# Substitutions in a minibinder against a phage integrase

A glutamine projects from a loop of the target, a phage integrase from Rhodobacterales, where it meets two helices of an 85-residue minibinder. Nearby, methionines and leucines give the target's own helices patches of nonpolar surface. All structures and binding effects described here come from computation, and none has been measured.

Target sequence, possibly a single domain of the integrase: MPKVKARPKHHKAMDWRCVPAFYADLKARNAMAAKALMFTCLTGSRTGEVLGLRWEEIDLEAGLWTCPAIRMKTGDDHRVPLTDEMVAIIEPLRAMQSEFVFEGQKRNKPLSNMSMLMLLRRMQVEGVTVHGFRSTFRDWASAPHLVRSKHGARISGIRMWQRHLTTMAS

Starting binder: MSREERAEFIGLKLEALGYEVEFIEILLEQGLTKEEARQFYEDLKEPYEYKVRRLERFPELKEKFRGVMERTRELLERLREVIEQ

Co-folded model of the target and the binder:
């Protein structure tokens, strides 16, 4: 089992202990970039997967987001359960009637990555990229077990992670 | 869609616009090529003009986001100057 040294890479990703306070700060903001970042935090997904999220990929009745293989670097469908927290973020946006969940400045075009990056800068989290939350989740999920799972956490791990974010922040 | 929902969605987009404009201003200070400036100009011009017209119906948002709208107009002018030089 590879041993992860304590704090060897804190400069590249946010320490998972800081994420609940960060998430609470995002939740207090009324900005599309904040909603997209909240969704990124909750899922540990890549920036492109979240910004490219289409309503056709969301099944609110089944409680499932299916990111199709064509959008994944792995080439396989990626299925993410829709928790109550995730639904609370996106369901109100349905009234925009856009193809994209997080619509940008143009009709039926996604939110720009610039918006998310600039919000991170304003929140004084420079040096932490949106991709770093994927690593932050893996650091949190790290146990004595090797956690080199394919491209994300197991479904139970995602629910425990989201509980950590929302419970610790309250 | 109710008036309240329209105002909320316009506000969400205006907050995002403020972030985008600030980001592009930083890039402009570092230097943009003519092609980059044209691409930003084309991406912002129509959404800006739409918001100018839309905000006439939402005076509370027009006041709140006056700075963002003025900054966007100024950025569009600067981008045009790069394109034309």
């Amino acid at each position: 089992m590879p041993k992860v040294k304590a704090r060897p890479k804190h400069h590249k990703a946010m320490d998972w202990r800081c994420v609940p306070a960060f998430y609470a700060d995002l939740k207090a903001r009324n900005a599309m970039a904040a909603k997209a970042l909240m969704f990124t935090c909750l899922t540990g997904s890549r920036t492109g997967e979240v910004l490219g999220l289409r309503w056709e990929e969301i099944d609110l009745e089944a409680g499932l987001w299916t990111c199709p293989a064509i959008r994944m670097k792995t080439g396989d469908d990626h299925r993410v359960p829709l928790t109550d927290e995730m639904v609370a973020i996106i369901e109100p946006l349905r009234a925009m009637q856009s193809e994209f969940v997080f619509e940008g400045q143009k009709r039926n075009k996604p939110l720009s990555n610039m918006s998310m990056l600039m919000l991170l800068r304003r929140m004084q989290v420079e040096g932490v990229t949106v991709h770093g939350f994927r690593s932050t989740f893996r650091d949190w999920a790290s146990a004595p077990h090797l956690v080199r799972s394919k491209h994300g956490a197991r479904i139970s791990g995602i629910r425990m992670w989201q509980r950590h974010l929302t419970t610790m922040a309250s | 869609m109710s008036r309240e929902e329209r105002a909320e969605f316009i506000g969400l987009k205006l907050e995002a616009l403020g972030y985008e404009v600030e980001f592009i201003e930083i890039l402009l200070e570092q230097g943009l090529t003519k092609e980059e400036a044209r691409q930003f100009y084309e991406d912002l011009k129509e959404p800006y003009e739409y918001k100018v017209r839309r905000l006439e119906r939402f005076p509370e948002l027009k006041e709140k986001f006056r700075g963002v709208m003025e900054r966007t107009r100024e950025l569009l002018e600067r981008l045009r100057e790069v394109i034309e030089q």

Every substitution is made in the binder, and each candidate is built from, and compared with, the best design so far.

## Tyr19→Val

Tyr19, in the binder's first helix, rests against target Ala33, Met118, Leu119 and Arg122. Replacing it with valine is expected to hurt greatly. The candidate has no reliably predicted binding position, probably because a short, branched side chain cannot fill the space of the ring. Tyrosine stays.

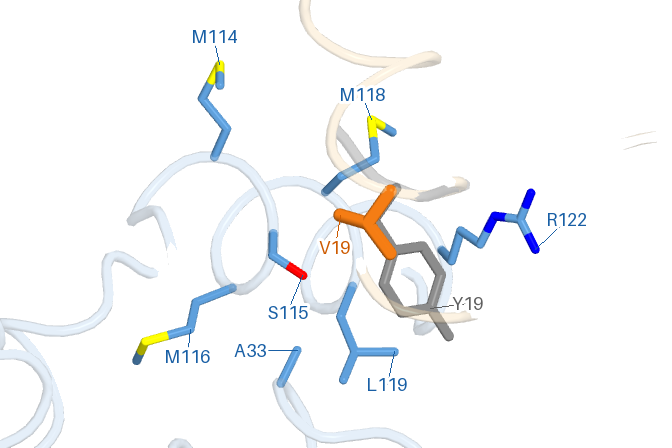
Tyr19→Val laid onto the earlier pose, with the old side chain gray, the new one orange and target residues, including Ala33, Met118, Leu119 and Arg122, blue. Dashes in these pictures mark polar contacts in a single prediction; only those that persist from model to model count as bonds in the text.

## Phe9→Met

Earlier in the same helix, Phe9 covers target Pro92, Leu93, Ala95 and Met96. Methionine here is computed to be about neutral, and phenylalanine is retained. Met9 keeps all these contacts except Pro92, while binder Lys13 gains one with target Met96. A long, flexible nonpolar chain apparently can stand in for the ring.

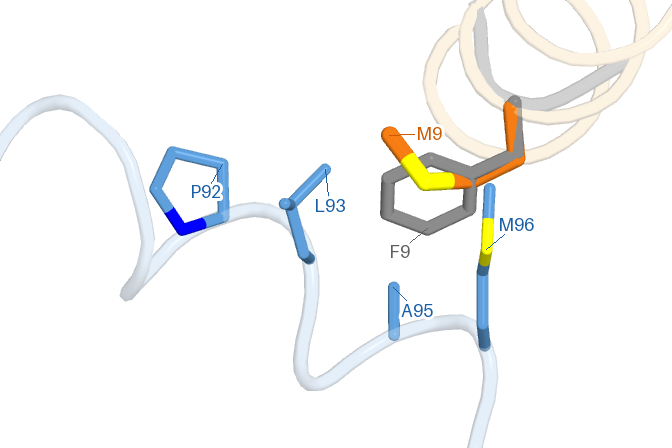
Phe9→Met beside target Pro92, Leu93, Ala95 and Met96.

## Phe9→Pro

This candidate puts proline in place of the same ring, opposite the target patch from Pro92 to Met96. The substitution is computed to be unfavorable and is set aside. Pro9 reaches only Met96, which binder Leu12 now also touches, and binder Glu20 loses its hydrogen bond to target Gln105. Proline covers less surface and, lacking a backbone NH, may also distort the helix.

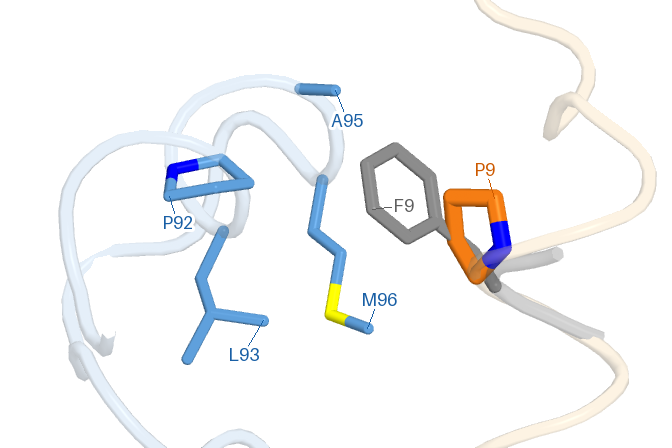
Phe9→Pro opposite target Pro92, Leu93, Ala95 and Met96.

## Glu15→Asn and Glu20→Ser

Two glutamates of the first helix change together. Glu15 touches target Ala31, while Glu20 lies against target Gln105 and Ser115 and hydrogen bonds to the glutamine. The pair is expected to hurt severely, so both glutamates remain. No dependable complex is predicted. The shorter side chains may fall short of their partners, though this candidate cannot separate their effects.

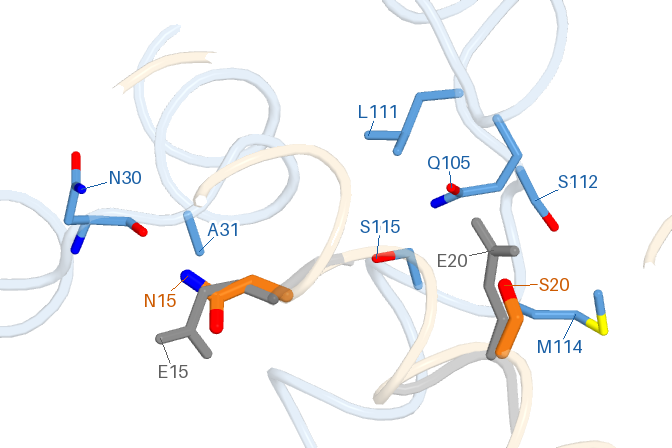
Glu15→Asn and Glu20→Ser laid onto the earlier pose, near target Asn30, Ala31, Gln105 and Ser115.

## Glu8→Trp

Glu8, toward the start of the first helix, only grazes target Asn30. Tryptophan in its place is expected to help, and this candidate becomes the best design so far. Trp8 hydrogen bonds to Asn30 and lies against target Lys35, Pro92 and Leu93. The indole probably suits this mixed surface because it combines a broad nonpolar face with an NH donor.

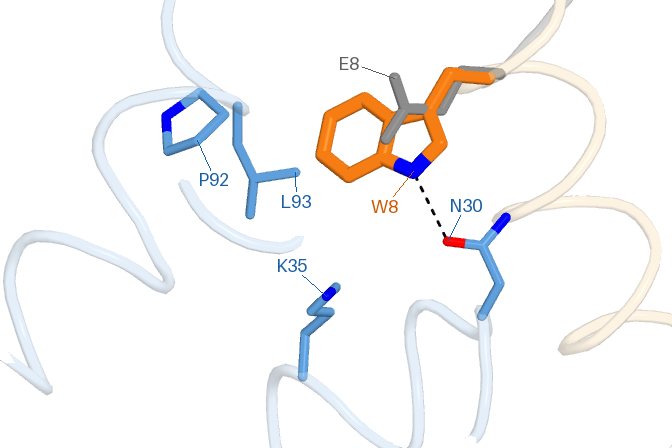
Glu8→Trp among target Asn30, Lys35, Pro92 and Leu93.

## Phe9→Pro alongside Trp8

With Trp8 next to it, Phe9 contacts target Leu93, Ala95 and Met96. Proline in this setting is computed to be strongly unfavorable and is not adopted. The binder can no longer be placed with confidence. The neighboring tryptophan does not appear to make up for a missing ring and a possibly distorted helix.

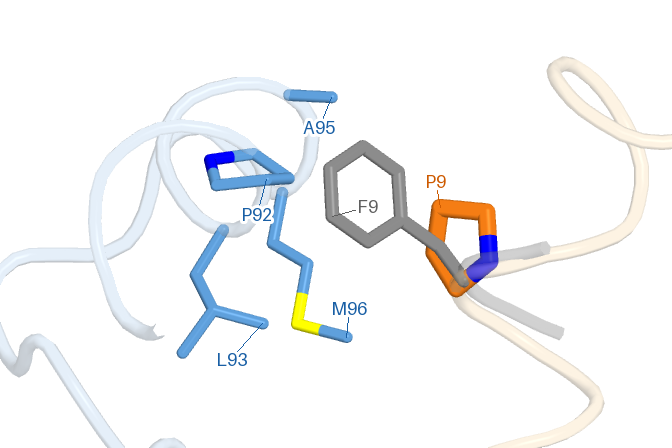
Phe9→Pro in the Trp8 design, with target Pro92, Leu93, Ala95 and Met96.

## Glu20→Ala

Glu20 hydrogen bonds to target Gln105 and, in this design, also touches target Ser112 and Ser115. Trimming it to alanine is expected to hurt greatly, and glutamate is kept. The predicted placement becomes uncertain, plausibly because a methyl group offers neither the reach nor the hydrogen bond. Losing Glu20 could therefore be enough to explain the earlier double substitution, although Glu15 remains untested alone.

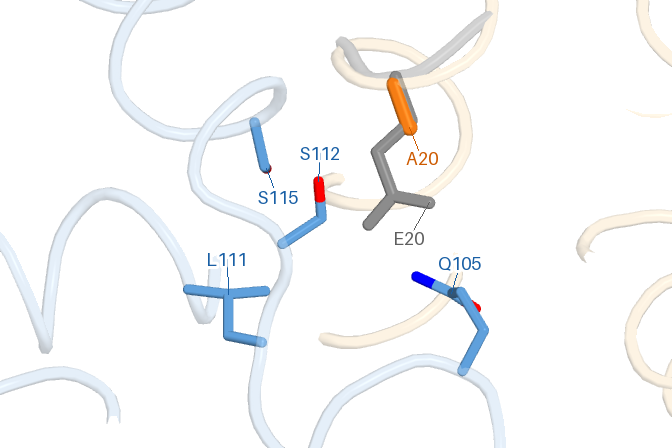
Glu20→Ala laid onto the earlier pose, near target Gln105, Leu111, Ser112 and Ser115.

## Leu12→Thr

Leu12, in the first helix, sits against target Asn30, Ala31 and Met32, where a loop enters a helix. Threonine is computed to be highly unfavorable, leaving leucine in place. No convincing bound arrangement emerges. Threonine is shorter, more polar and less suited to a helix, and any of these differences could contribute.

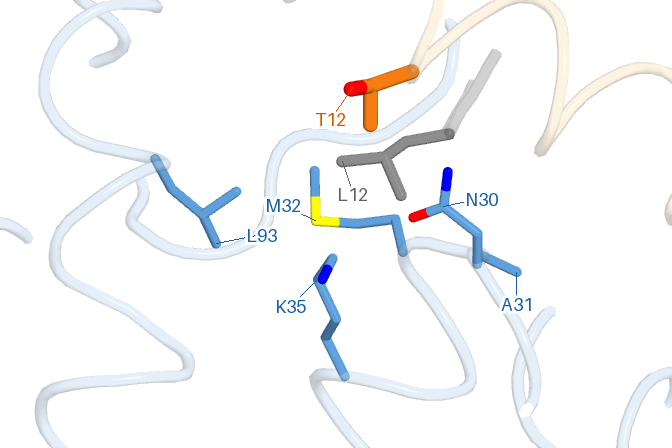
Leu12→Thr beside target Asn30, Ala31, Met32 and Lys35.

## Leu17→His and Pro47→Leu

Leu17 in the first helix touches target Gln105, and Pro47 in the second touches target Gln105 and Lys106. Changing them to histidine and leucine is expected to hurt badly, and neither substitution is kept. The candidate has no trustworthy predicted pose. The fit of the two helices around this target loop may be disturbed, but either substitution could be responsible.

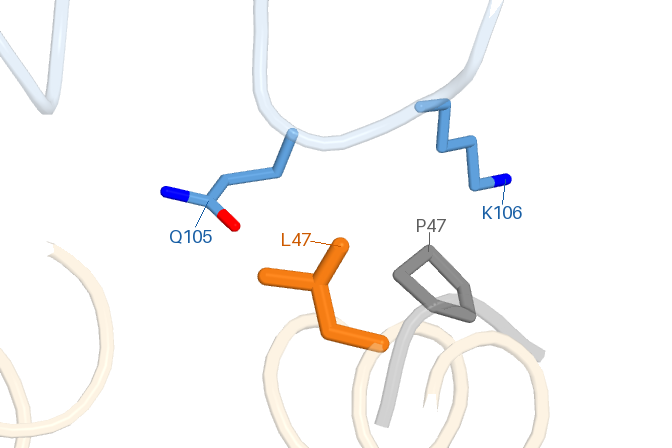
Pro47→Leu beside target Gln105 and Lys106.

## Ile10→Leu and Glu60→Arg

Neither Ile10 in the first helix nor Glu60 in the third makes steady contact with the target. Together, leucine and arginine are computed to be strongly favorable, and both join Trp8 in the best design so far.

The new side chains also lack steady target contacts. Elsewhere, binder Glu20 gains contact with target Met114 and binder Phe23 with target Phe133 and Phe137, while binder Tyr19 leaves target Ala33. An adjustment within the binder may be responsible, but the contacts do not establish the cause, and neither substitution can be credited alone.

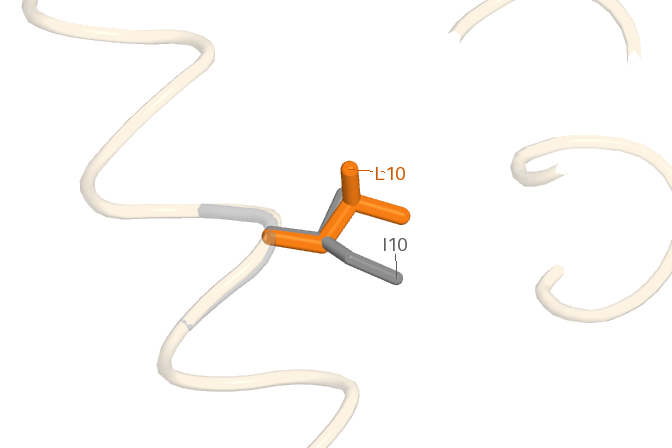
Ile10→Leu with the old binder laid onto the new pose and no target residue close enough to draw.

## Phe9→Ile and Glu22→Asp

Phe9 meets target Leu93, Ala95 and Met96. Farther along the first helix, Glu22 touches target Met118 and forms a salt bridge with target Arg122. Isoleucine and aspartate at these positions are expected to hurt greatly, so the pair is dropped.

Ile9 no longer reaches Leu93, whereas Asp22 keeps both the Met118 contact and the salt bridge. Binder Phe23 loses target Phe133 and Phe137, and binder Ile26 loses target Val130. These distant losses suggest that the helix shifts, though which substitution would move it is unresolved.

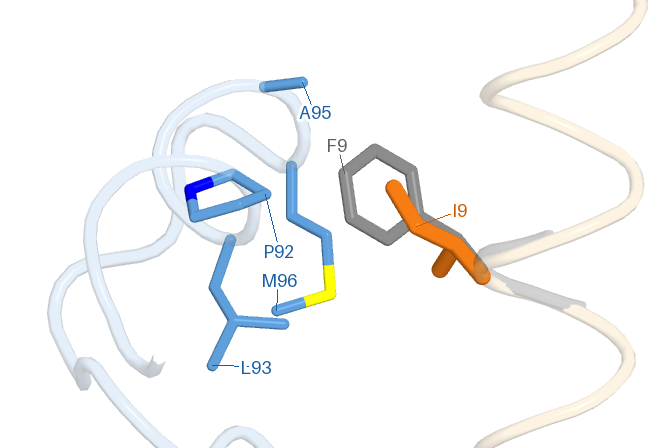
Phe9→Ile facing target Pro92, Leu93, Ala95 and Met96.

## Leu12→Tyr

Leu12 now nestles among target Asn30, Ala31, Met32 and Lys35. Enlarging it to tyrosine is computed to be very unfavorable, and leucine stays. The prediction settles on no reliable complex. Taken with the threonine result, this suggests a snug site that suits a medium-sized nonpolar side chain.

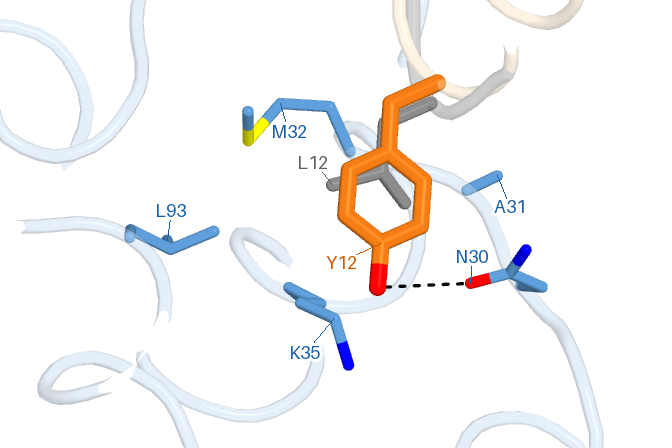
Leu12→Tyr among target Asn30, Ala31, Met32 and Lys35.

## Gly31→Glu

Binder Gly31, in the loop after the first helix, hydrogen bonds through its backbone to target Arg134. Glutamate is expected to make little difference and is not carried forward. The bond persists, presumably because it needs no particular side chain, and no salt bridge appears. Binder Gln30 loses a hydrogen bond to the backbone of target Val130, at little apparent cost.

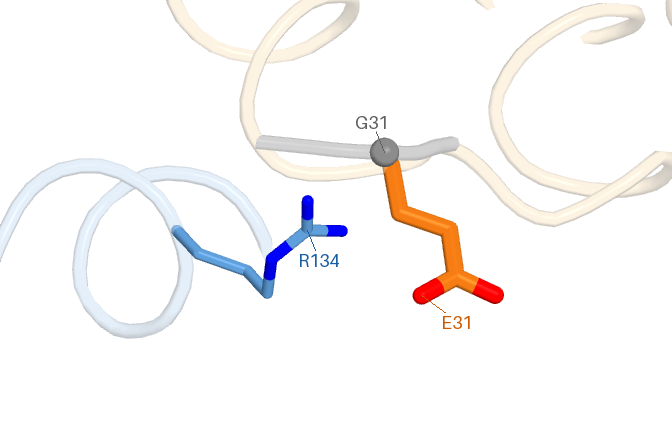
Gly31→Glu next to target Arg134.

## Ala16→Asp

Ala16, midway along the first helix, makes only glancing contact with target Gln105, Leu111 and Ser115. Aspartate is computed to be favorable and enters the best design so far.

Asp16 fits against target Ala31, Met32, Ala33 and Leu111, hydrogen bonding to Ser115 and to the backbone of Met32 and Ala33. These last two residues begin a target helix, where free backbone NH groups can welcome a carboxylate, so the aspartate probably acts as a helix cap. Binder Tyr19 also gains target Ala31. The gains seem to outweigh the contacts that binder Leu12, Glu20 and Phe23 lose with target Met32, Met114 and Phe133, respectively.

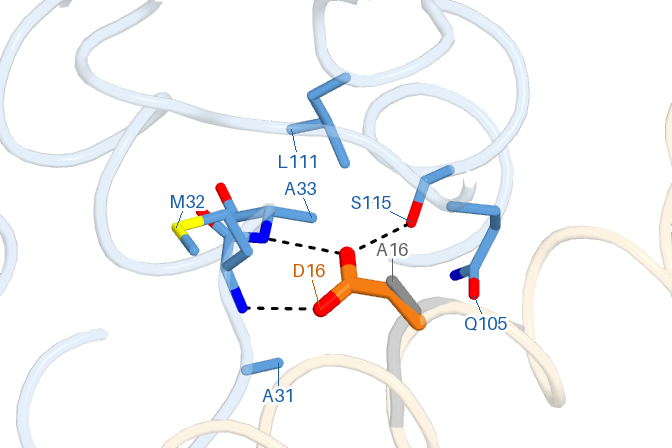
Ala16→Asp among target Ala31, Met32, Ala33, Leu111 and Ser115.

## Asp16→Gln

Glutamine next replaces the aspartate that links target Ser115 with the backbone of target Met32 and Ala33. This is expected to hurt severely, and Asp16 is retained. Gln16 keeps the bond to Ala33 and touches target Leu111, but the bonds to Met32 and Ser115 vanish. Binder Glu20 trades packing against Ser115 for a hydrogen bond, while binder Phe23 and Ile24 lose target Leu117 and Met114, respectively. A longer, neutral side chain probably cannot reproduce the compact cap.

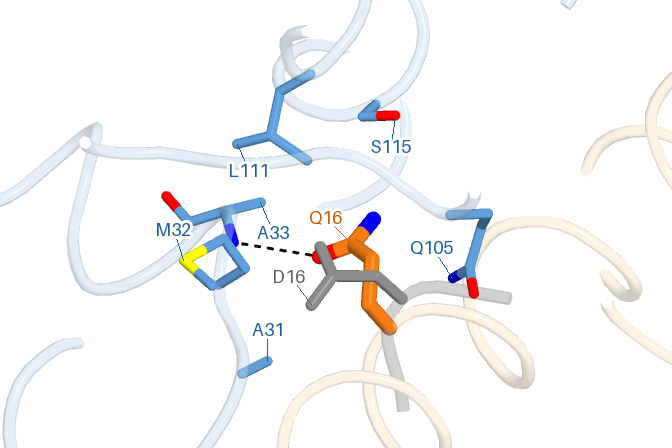
Asp16→Gln near target Met32, Ala33, Leu111 and Ser115.

## Lys13→Leu

Lys13, in the first helix, touches target Met96, forms a salt bridge with target Glu103 and hydrogen bonds to the backbone of target Gly104. Its own backbone bonds to target Gln105. Leucine is computed to be roughly neutral, so lysine remains. Leu13 preserves the Gln105 bond and leans on target Met32 and Gly104, while binder Met1 gains target Ala95. New nonpolar contact may offset the lost polar interactions.

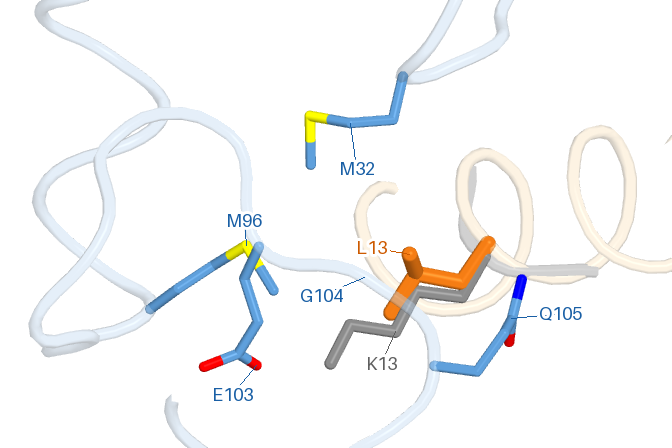
Lys13→Leu with target Met32, Met96, Glu103, Gly104 and Gln105.

## Glu22→Phe

Glu22 lies against target Met118 and pairs with target Arg122. Exchanging it for phenylalanine is expected to hurt, and the glutamate stays. The ring still touches Met118 but cannot form the salt bridge, and binder Tyr19 loses target Ala31. The missing charge is a likely cause, especially as binder Arg71 sits close to the similarly charged Arg122. The earlier Asp22 candidate shows, however, that keeping the bridge is no guarantee.

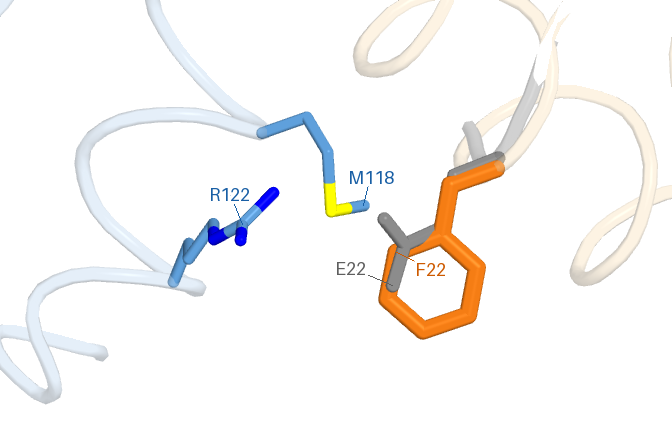
Glu22→Phe beside target Met118 and Arg122.

## Leu17→Lys

In the best design so far, Leu17 only brushes target Gln105. Lysine here is computed to be strongly unfavorable and is not kept. No bound position is predicted with confidence, a result that so light a contact does not explain. Leucine may support the binder's own packing, or the space may tolerate polar groups poorly. Either reading also fits the earlier candidate containing His17.

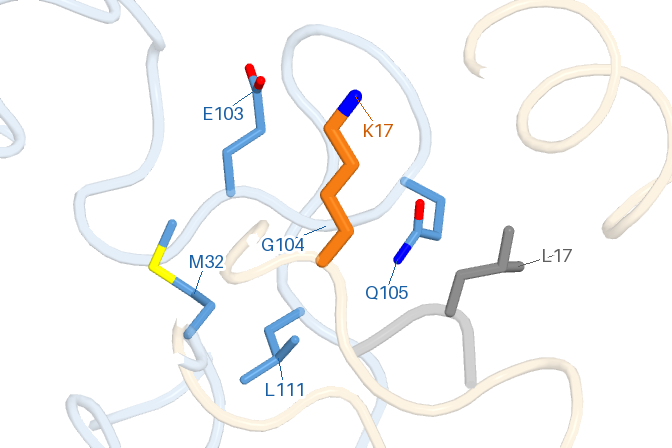
Leu17→Lys laid onto the earlier pose, near target Met32, Glu103, Gln105 and Leu111.

## The resulting design

The best design overall carries Glu8→Trp, Ile10→Leu, Ala16→Asp and Glu60→Arg. Relative to the start, the combination is computed to be far more favorable, and its interface is predicted with confidence.

Final sequence: MSREERAWFLGLKLEDLGYEVEFIEILLEQGLTKEEARQFYEDLKEPYEYKVRRLERFPRLKEKFRGVMERTRELLERLREVIEQ

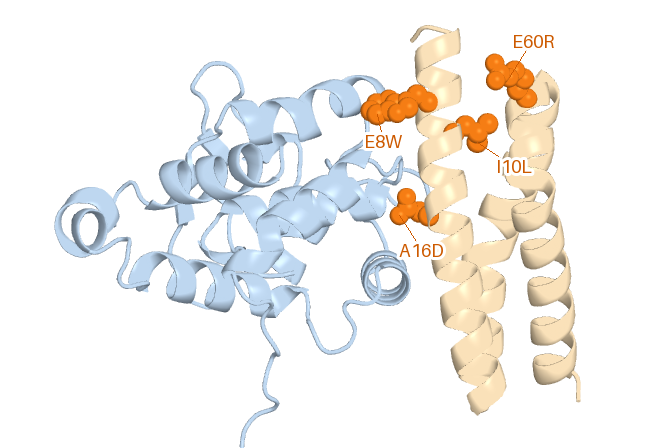
The whole final complex, with the target pale blue, the binder pale orange and the side chains that differ from the start as orange spheres.

## What this target wants from a binder

The predictions favor a long helix with nonpolar groups on either side of a polar center. At one end, binder Trp8 and Phe9 cover the target patch from Pro92 to Met96, with methionine tolerated at position 9, and Leu12 fits beside target Ala31. At the other, binder Tyr19, Phe23, Ile24 and Ile26 cover the target helix bearing Met114 and Met118, although of these only Tyr19 is tested by substitution.

Between them, the predictions favor a short carboxylate at binder position 16 for the backbone of target Met32 and Ala33, and glutamate at 20 for target Gln105. Glutamate is also preferred at 22, facing target Arg122, and leucine at 17. Binder Leu10 and Arg60 are favored as a pair despite making no steady target contact, while positions 13 and 31 allow some latitude.

The binder substitutions to avoid, on these predictions, are proline at 9, a small polar or bulky aromatic residue at 12, a longer neutral amide at 16, a positive charge at 17, a much shorter side chain at 19 or 20, and an aromatic ring in place of the charge at 22.